# Nanobody mutations against a RimI-like enzyme from Breznakia

The target is the ribosomal protein S18 acetylase RimI-like enzyme from Breznakia.

Target sequence: MLRNIKISDAKRIVAINSLALGYDASLTLTQNAINTVLTDTKHHILIVYTDNLTDTCLGYVHAEVYTTLYSETMLNVLAIAVDPSSQHKGIGSCLLHALEAKATAMDIHRIRLVSSEFRKAAHAFYEANGYHSDKMQKNYQKSL

Starting nanobody (both chains are numbered sequentially): EVQLVESGGGLVQAGGSLRLSCVASGITLSFSSMAWYRQPPGNERDWVATIVQNLIYYADSVKGRFTVSRDNAKNTLYLQMNSLEPEDTATYYCWDRTSRIWGQGTLVTVSS

Predicted starting complex, target first:
Amino acid sequence: MLRNIKISDAKRIVAINSLALGYDASLTLTQNAINTVLTDTKHHILIVYTDNLTDTCLGYVHAEVYTTLYSETMLNVLAIAVDPSSQHKGIGSCLLHALEAKATAMDIHRIRLVSSEFRKAAHAFYEANGYHSDKMQKNYQKSL
Amino acid sequence: EVQLVESGGGLVQAGGSLRLSCVASGITLSFSSMAWYRQPPGNERDWVATIVQNLIYYADSVKGRFTVSRDNAKNTLYLQMNSLEPEDTATYYCWDRTSRIWGQGTLVTVSS
Repeated sequence: MLRNIKISDAKRIVAINSLALGYDASLTLTQNAINTVLTDTKHHILIVYTDNLTDTCLGYVHAEVYTTLYSETMLNVLAIAVDPSSQHKGIGSCLLHALEAKATAMDIHRIRLVSSEFRKAAHAFYEANGYHSDKMQKNYQKSL
Repeated sequence: EVQLVESGGGLVQAGGSLRLSCVASGITLSFSSMAWYRQPPGNERDWVATIVQNLIYYADSVKGRFTVSRDNAKNTLYLQMNSLEPEDTATYYCWDRTSRIWGQGTLVTVSS
């Protein structure tokens, strides 16, 4: 079943992020981030796919409203991940379709994302769902 | 092969109701992401509603008047249209997101 995220999903999100994406975050960091998203629903979309019987989070998609001075407003996909034990059951495509449907309901007609060049399975997933890649970008960071 | 066949269009007076059907083959609707679009005469296709599993979204212009449902046993998507207005006059299409296949359309004409 598809639903909006709840704070009670935090442990499952931590586990999925670690197992599927390789991001190890504290439970507290994830809980605080979910609370921020839940208080800013105009600019964040966070949809979970749950097991019908247990309501256990099996995967999620997170996007932000992406506003620039040179393009139409878009959604920027920040993460999409499915628990490895639940992969290859169409959950990822279902989450992506739910995001696309929400975008249309928000009068947003373009979705963008970036994916690490090494995530070949993710690239195949997006391409199978009609996404196109036309450029490469460097990722710069600085600690302040 | 995915095929979508719309039916149930026709002429109706303002304030009336119609139910459109979209019969699907080559997909299982319970797992499909499907949408209704409409094309008013001389205009581009406009989004009407989308269903993704248990989630349903509607265009603002049809909220409260139109309802999407499906019958998994008949592999059929429905659009119940109530309180029809002349500006609802259009050819209505169903669309499958996964295959990107459109139906042939069914014409709805709403007279004053």

All structures and changes in binding described here are computed, not measured.

## The N-terminal strand and the helix

The first design carries N54I and R97K, and predicted binding is sharply reduced relative to the starting nanobody, which serves as the template. There, Asn54 in CDR2 rests against the target's Met1 and Leu2 and hydrogen-bonds to the Leu2 backbone. Arg97 in CDR3 lies against the target's helix at His97 and Glu100, forming a salt bridge with the latter. Isoleucine lacks a polar side chain, but the model cannot place this design reliably, so neither mutation can be singled out.

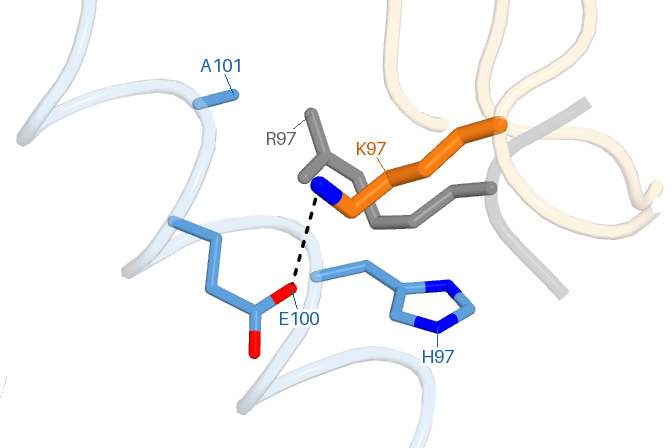
R97K beside target His97, Glu100 and Ala101, with the old side chain in gray, the new in orange and target residues in blue. Each close-up shows one of several predicted models, with close polar atoms joined by dashes; the text counts only contacts that most of the models share.

With S33K and Y57F, the nanobody is far less likely to bind, by the model. The template's Ser33, in CDR1, touches and hydrogen-bonds to target His97, while Tyr57, in CDR2, covers Ala101, Lys102 and Ala105 further along the helix. A long, charged lysine may not fit where serine sits, although no dependable pose is available to show this.

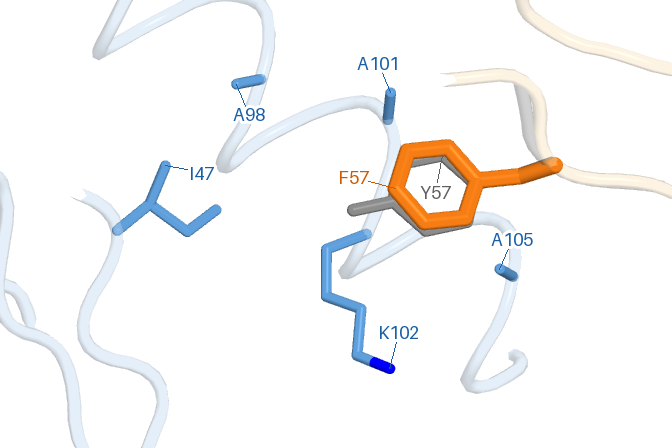
Y57F laid onto the template's pose, near target Ala101, Lys102 and Ala105.

The pairing of N54L and R97N also underperforms badly in silico. Leucine has no amide to offer the target's Leu2 backbone, and asparagine cannot form a salt bridge with Glu100. The docking is too uncertain to show which loss matters.

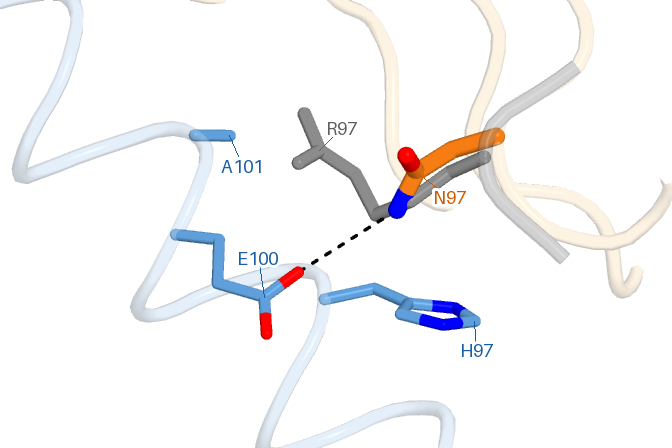
R97N with target His97, Glu100 and Ala101.

## CDR2 and the neighbouring loops

V52I with Y57L leaves predicted binding essentially unchanged. Like valine, Ile52 nestles among the target's Leu2, His97 and Ala98, suggesting room for another methyl group. Leu57 keeps Ala101 and Lys102 but gives up Ala105, and the binder's Leu55 picks up Ala98. The template is retained.

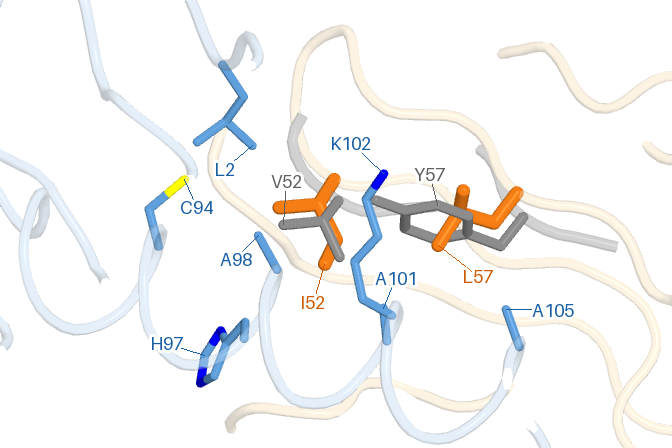
V52I and Y57L among target Leu2, His97, Ala98, Ala101, Lys102 and Ala105.

Predicted binding again holds steady with Q53V and L55M, and neither is adopted. In CDR2, Val53 preserves the glutamine's contact with target Leu2 and Cys94 but loses its hydrogen bond to Tyr49, while Met55 meets Leu2 as leucine does. That hydrogen bond appears dispensable, unless the methionine compensates for it.

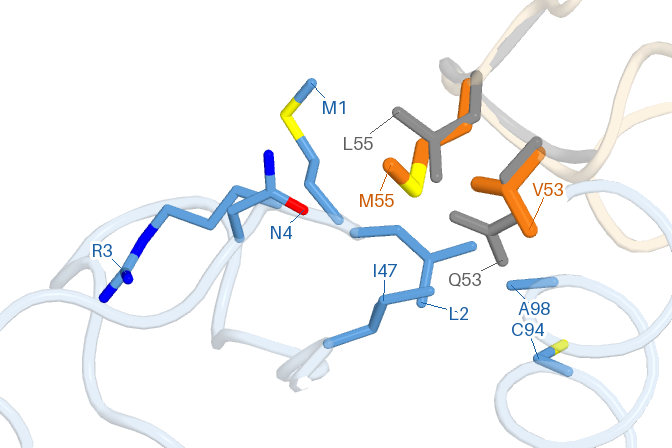
Q53V and L55M near target Leu2, Ile47 and Cys94.

A design with Y57H and T98Q performs on a par with the template in silico and is set aside. His57 covers the same helical patch as tyrosine. In CDR3, Thr98 only grazes target His97, and glutamine adds equally faint contact with Ala128 and Asn129. The binder's Arg97 gains a hydrogen bond to the target's Asn129 backbone but packs less against Glu100, changes that may cancel.

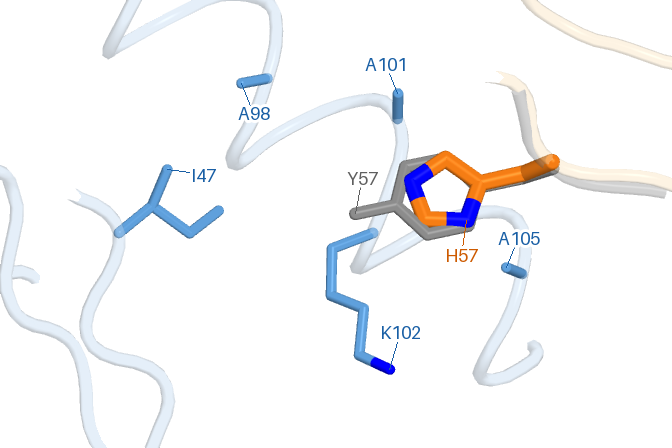
Y57H over target Ala101, Lys102 and Ala105.

N54R alone greatly reduces predicted binding. Arginine keeps the contact with target Met1 and a hydrogen bond to the Leu2 backbone, but no longer packs against Leu2. The neighbouring Gln53 gains contact with Met1 and its own bond to that backbone, without making up the difference. Hydrogen bonding is thus apparently insufficient here, and the compact shape of asparagine may matter too.

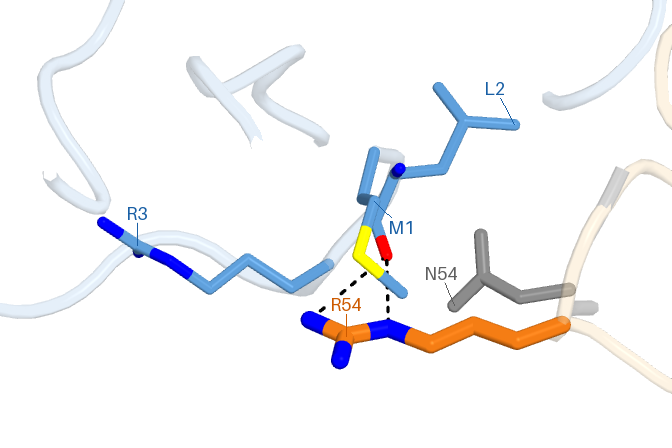
N54R beside target Met1, Leu2 and Arg3.

Combining Q53A with N54W makes binding much less likely, by the model, and yields no credible complex. Alanine removes most of the side chain that meets target Leu2, Tyr49 and Cys94, while tryptophan puts a bulky ring beside Met1 and Leu2. Either could upset the fit of the loop.

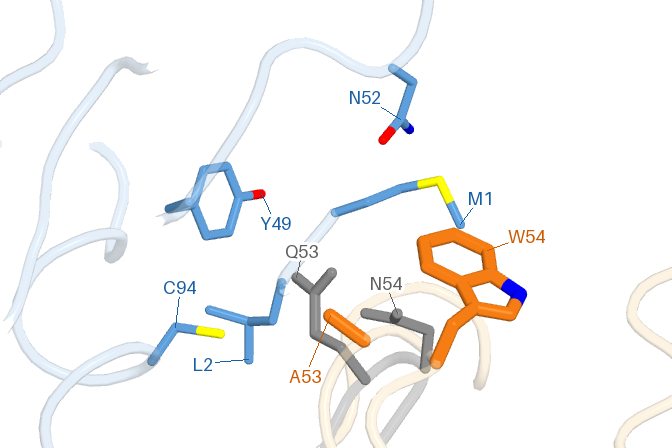
N54W and Q53A near target Met1, Leu2, Tyr49 and Cys94.

For S33D with L55I, predicted binding is again strongly reduced. Aspartate introduces a charge where serine hydrogen-bonds to target His97, and isoleucine brings a branch close to the backbone at the Leu2 contact. With no settled pose, the cause remains open.

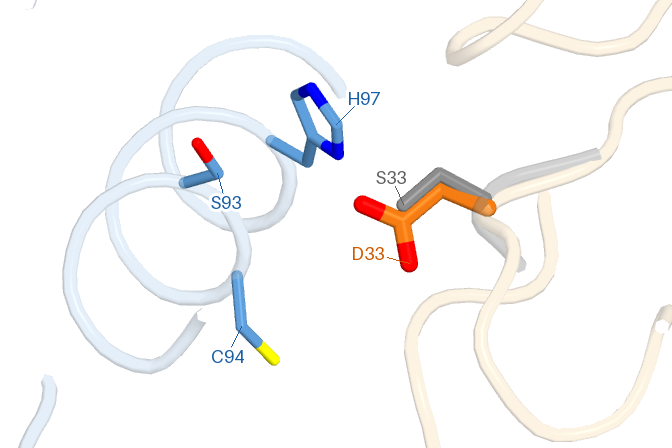
S33D laid onto the template's pose, beside target Ser93, Cys94 and His97.

The design bearing N54G and R97K underperforms by a wide margin in silico and cannot be docked with confidence. Lysine keeps a positive charge for target Glu100, whereas glycine removes the side chain facing Met1 and Leu2 and may loosen CDR2. The result fits a need for Asn54, though a cost from lysine is not excluded.

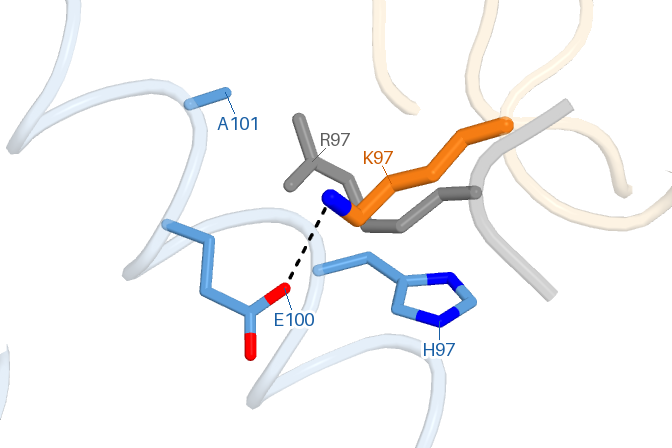
R97K with target His97, Glu100 and Ala101.

## Along the helix from Ala101 to Ala105

T50S together with Y57K is far less likely to bind, by the model. Serine lacks the methyl group of Thr50, the CDR2 residue resting on target Ala101, and lysine replaces a ring with a positive charge near Lys102. Poorer nonpolar cover and repulsion are both plausible, but the pose is too doubtful to confirm either.

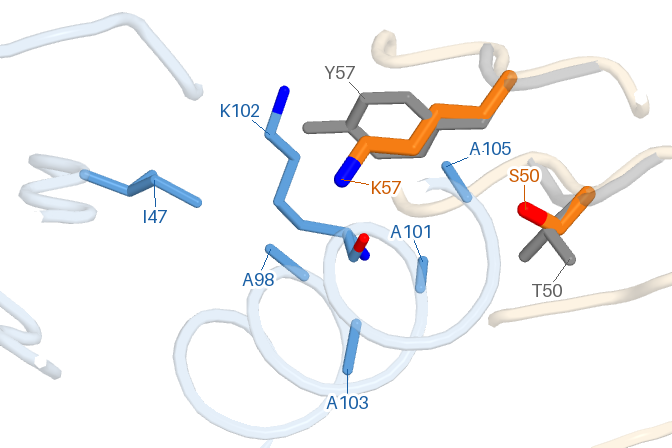
Y57K and T50S laid onto the template's pose, near target Ala101, Lys102 and Ala105.

Predicted binding is reduced by N54V with Y57W. Val54 touches target Met1 but loses both the packing and the hydrogen bond with Leu2. Trp57 keeps Ala101 and Lys102 and trades Ala105 for Ile47. The binder seems to shift toward the target's strands: Gln53 bonds to the Leu2 backbone, and Leu55 reaches Arg3 and Ile47. On the helix, Ser33 loses its packing on His97, Thr50 leaves Ala101, and the framework's Trp47 leaves Thr104.

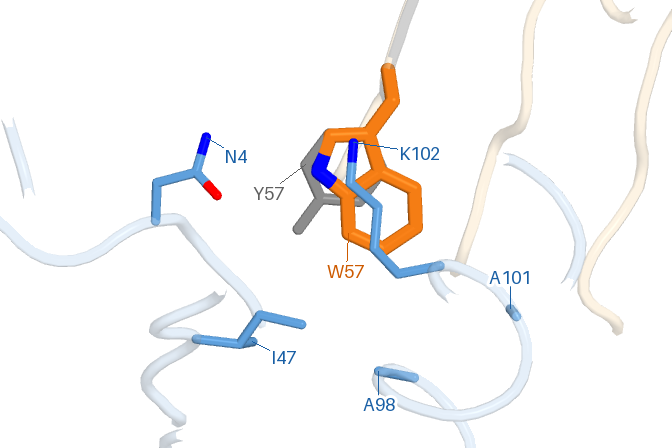
Y57W near target Ile47, Ala101 and Lys102, with the old binder laid onto the new pose.

V52F and Y57I together fall far short of the template in silico, with no trustworthy placement. Phenylalanine may be awkward in the space that valine fills between target Leu2, His97 and Ala98, and isoleucine may cover the helix less well than a flat ring. Their effects cannot be separated.

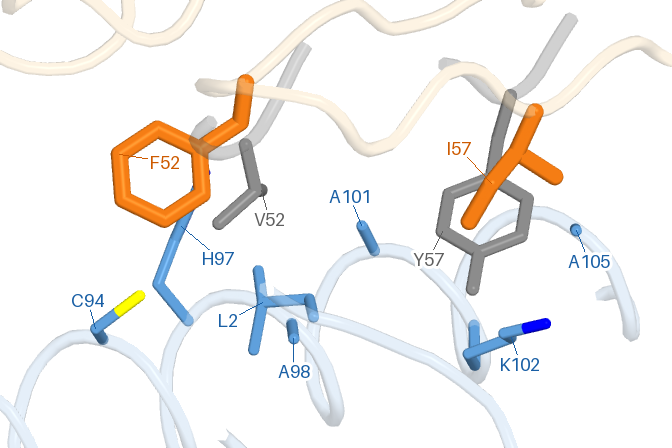
V52F and Y57I among target Leu2, His97, Ala98, Ala101 and Lys102.

## The surface around the target's His97

L55M with R97F improves predicted binding, and this design becomes the template. Met55 extends from target Leu2 to Arg3, Phe97 lies against His97, and the binder's Val52 gains Cys94. The salt bridge to Glu100 disappears, so it is evidently not required in the model. An aromatic ring may suit the histidine better than arginine does. Since L55M made no net difference alongside Q53V, phenylalanine is the likelier contributor, though it is never tested alone.

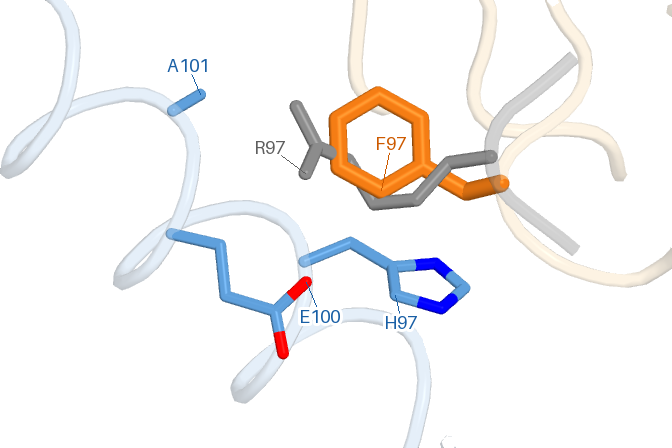
R97F beside target His97, Glu100 and Ala101.

Adding S33L and V52Y to the new template makes binding less likely, by the model. Leu33 abandons target His97 for Glu100 and Ala101, while Tyr52 keeps the valine's partners and hydrogen-bonds to His97. The binder's Phe97 moves from His97 to Thr104, Thr50 gains a hydrogen bond to Thr104, and Gln53 stops packing on Tyr49 and Cys94. The larger side chains appear to displace their neighbours, at a cost the new hydrogen bonds do not repay.

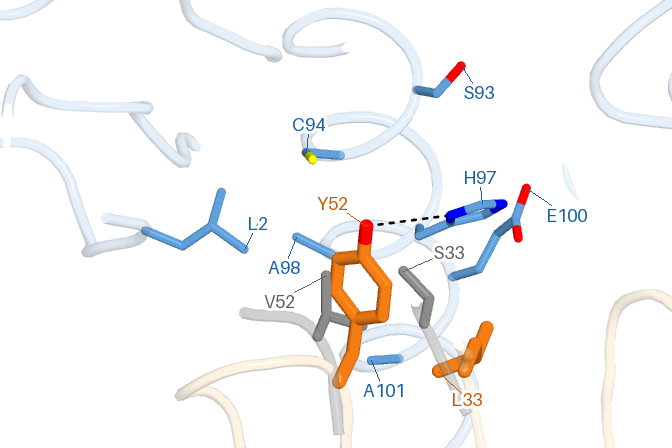
V52Y and S33L near target Leu2, Cys94, His97, Glu100 and Ala101.

Y57F on its own outperforms the template in silico and is carried forward. Phenylalanine touches target Ala101, Lys102 and Ala105 just as tyrosine does, so the contacts do not explain the gain. Possibly the hydroxyl is poorly accommodated against the alanines and the hydrocarbon stem of the lysine. The result also points to S33K as the liability in the second design, although the template differs.

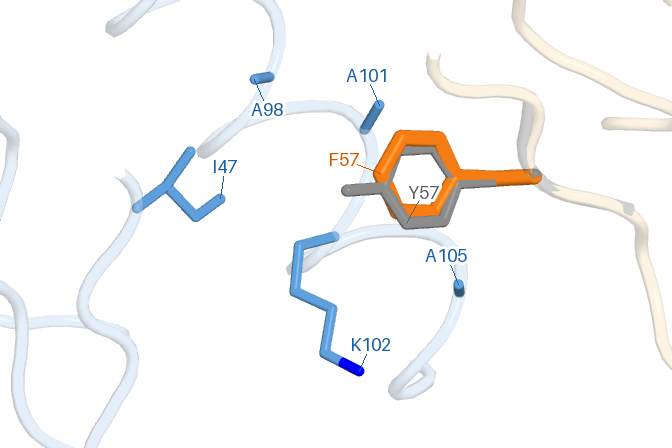
Y57F over target Ala101, Lys102 and Ala105.

With T98S, predicted binding is effectively unchanged, and threonine stays. Both side chains merely brush target His97, consistent with a peripheral position.

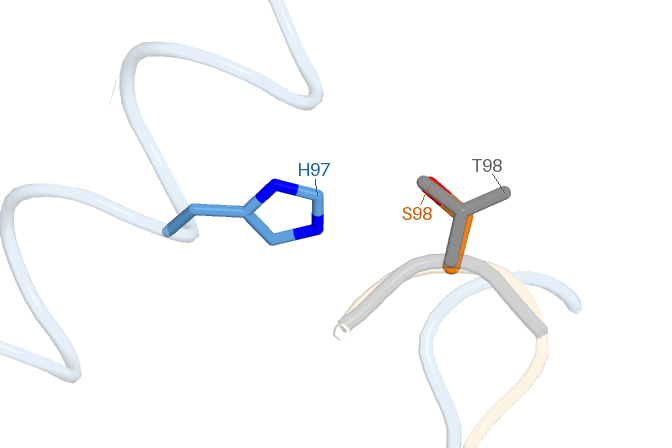
T98S beside target His97.

M34I with F97Y improves predicted binding, and both mutations are kept. Position 34 in CDR1 makes no stable contact with the target before or after, so any effect is probably indirect. Tyr97 preserves the ring contact with target His97, with no hydrogen bond evident for its hydroxyl. The binder's Met55 gains target Ile47, while its Arg100 loses a hydrogen bond to the Ala128 backbone. These small shifts do not reveal which mutation is responsible.

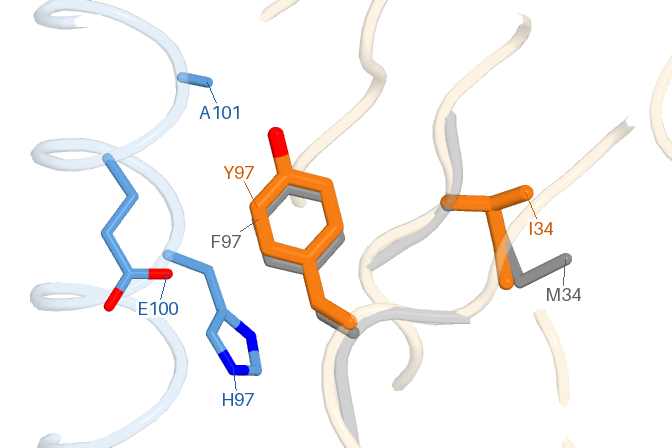
F97Y with target His97, Glu100 and Ala101.

## What the target wants from a binder

The best design overall carries M34I, L55M, Y57F and R97Y relative to the starting nanobody. Its predicted binding is greatly improved, and its interface is modelled with confidence.

Final sequence: EVQLVESGGGLVQAGGSLRLSCVASGITLSFSSIAWYRQPPGNERDWVATIVQNMIFYADSVKGRFTVSRDNAKNTLYLQMNSLEPEDTATYYCWDYTSRIWGQGTLVTVSS

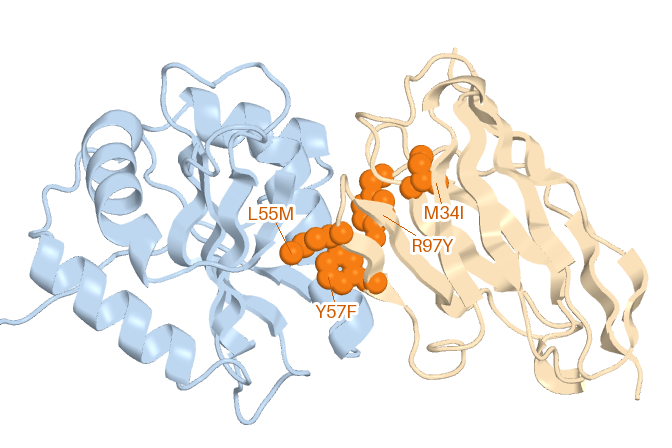
The whole final complex, with the target in pale blue, the binder in pale orange and side chains that differ from the start as orange spheres.

The predictions favor a close, largely nonpolar fit across the target's N-terminal strand and the helix from Cys94 to Ala105, with CDR2 carrying most of the interface. On the strand side they favor Asn54, which both packs against Leu2 and hydrogen-bonds to its backbone. Every design replacing it underperforms, although only arginine is tested alone. Beside it, Gln53 meets Leu2, Tyr49 and Cys94, with valine apparently tolerated, and a flexible Met55 spans Leu2, Arg3 and Ile47.

Around the target's His97, the model prefers a small, hydrogen-bonding Ser33, a modest aliphatic residue such as valine or isoleucine at 52, and an aromatic ring at binder position 97, even at the cost of the Glu100 salt bridge. Further along the helix, phenylalanine at 57 is the best-supported choice over Ala101 and Lys102, with Thr50 retained on Ala101 and Trp47 on Thr104 and Ala105. Position 98 seems to matter little.

The predictions argue against replacing Asn54 and, on weaker evidence from paired mutations, against charge or bulk at 33, aromatic rings at 52, and lysine, isoleucine or tryptophan at 57.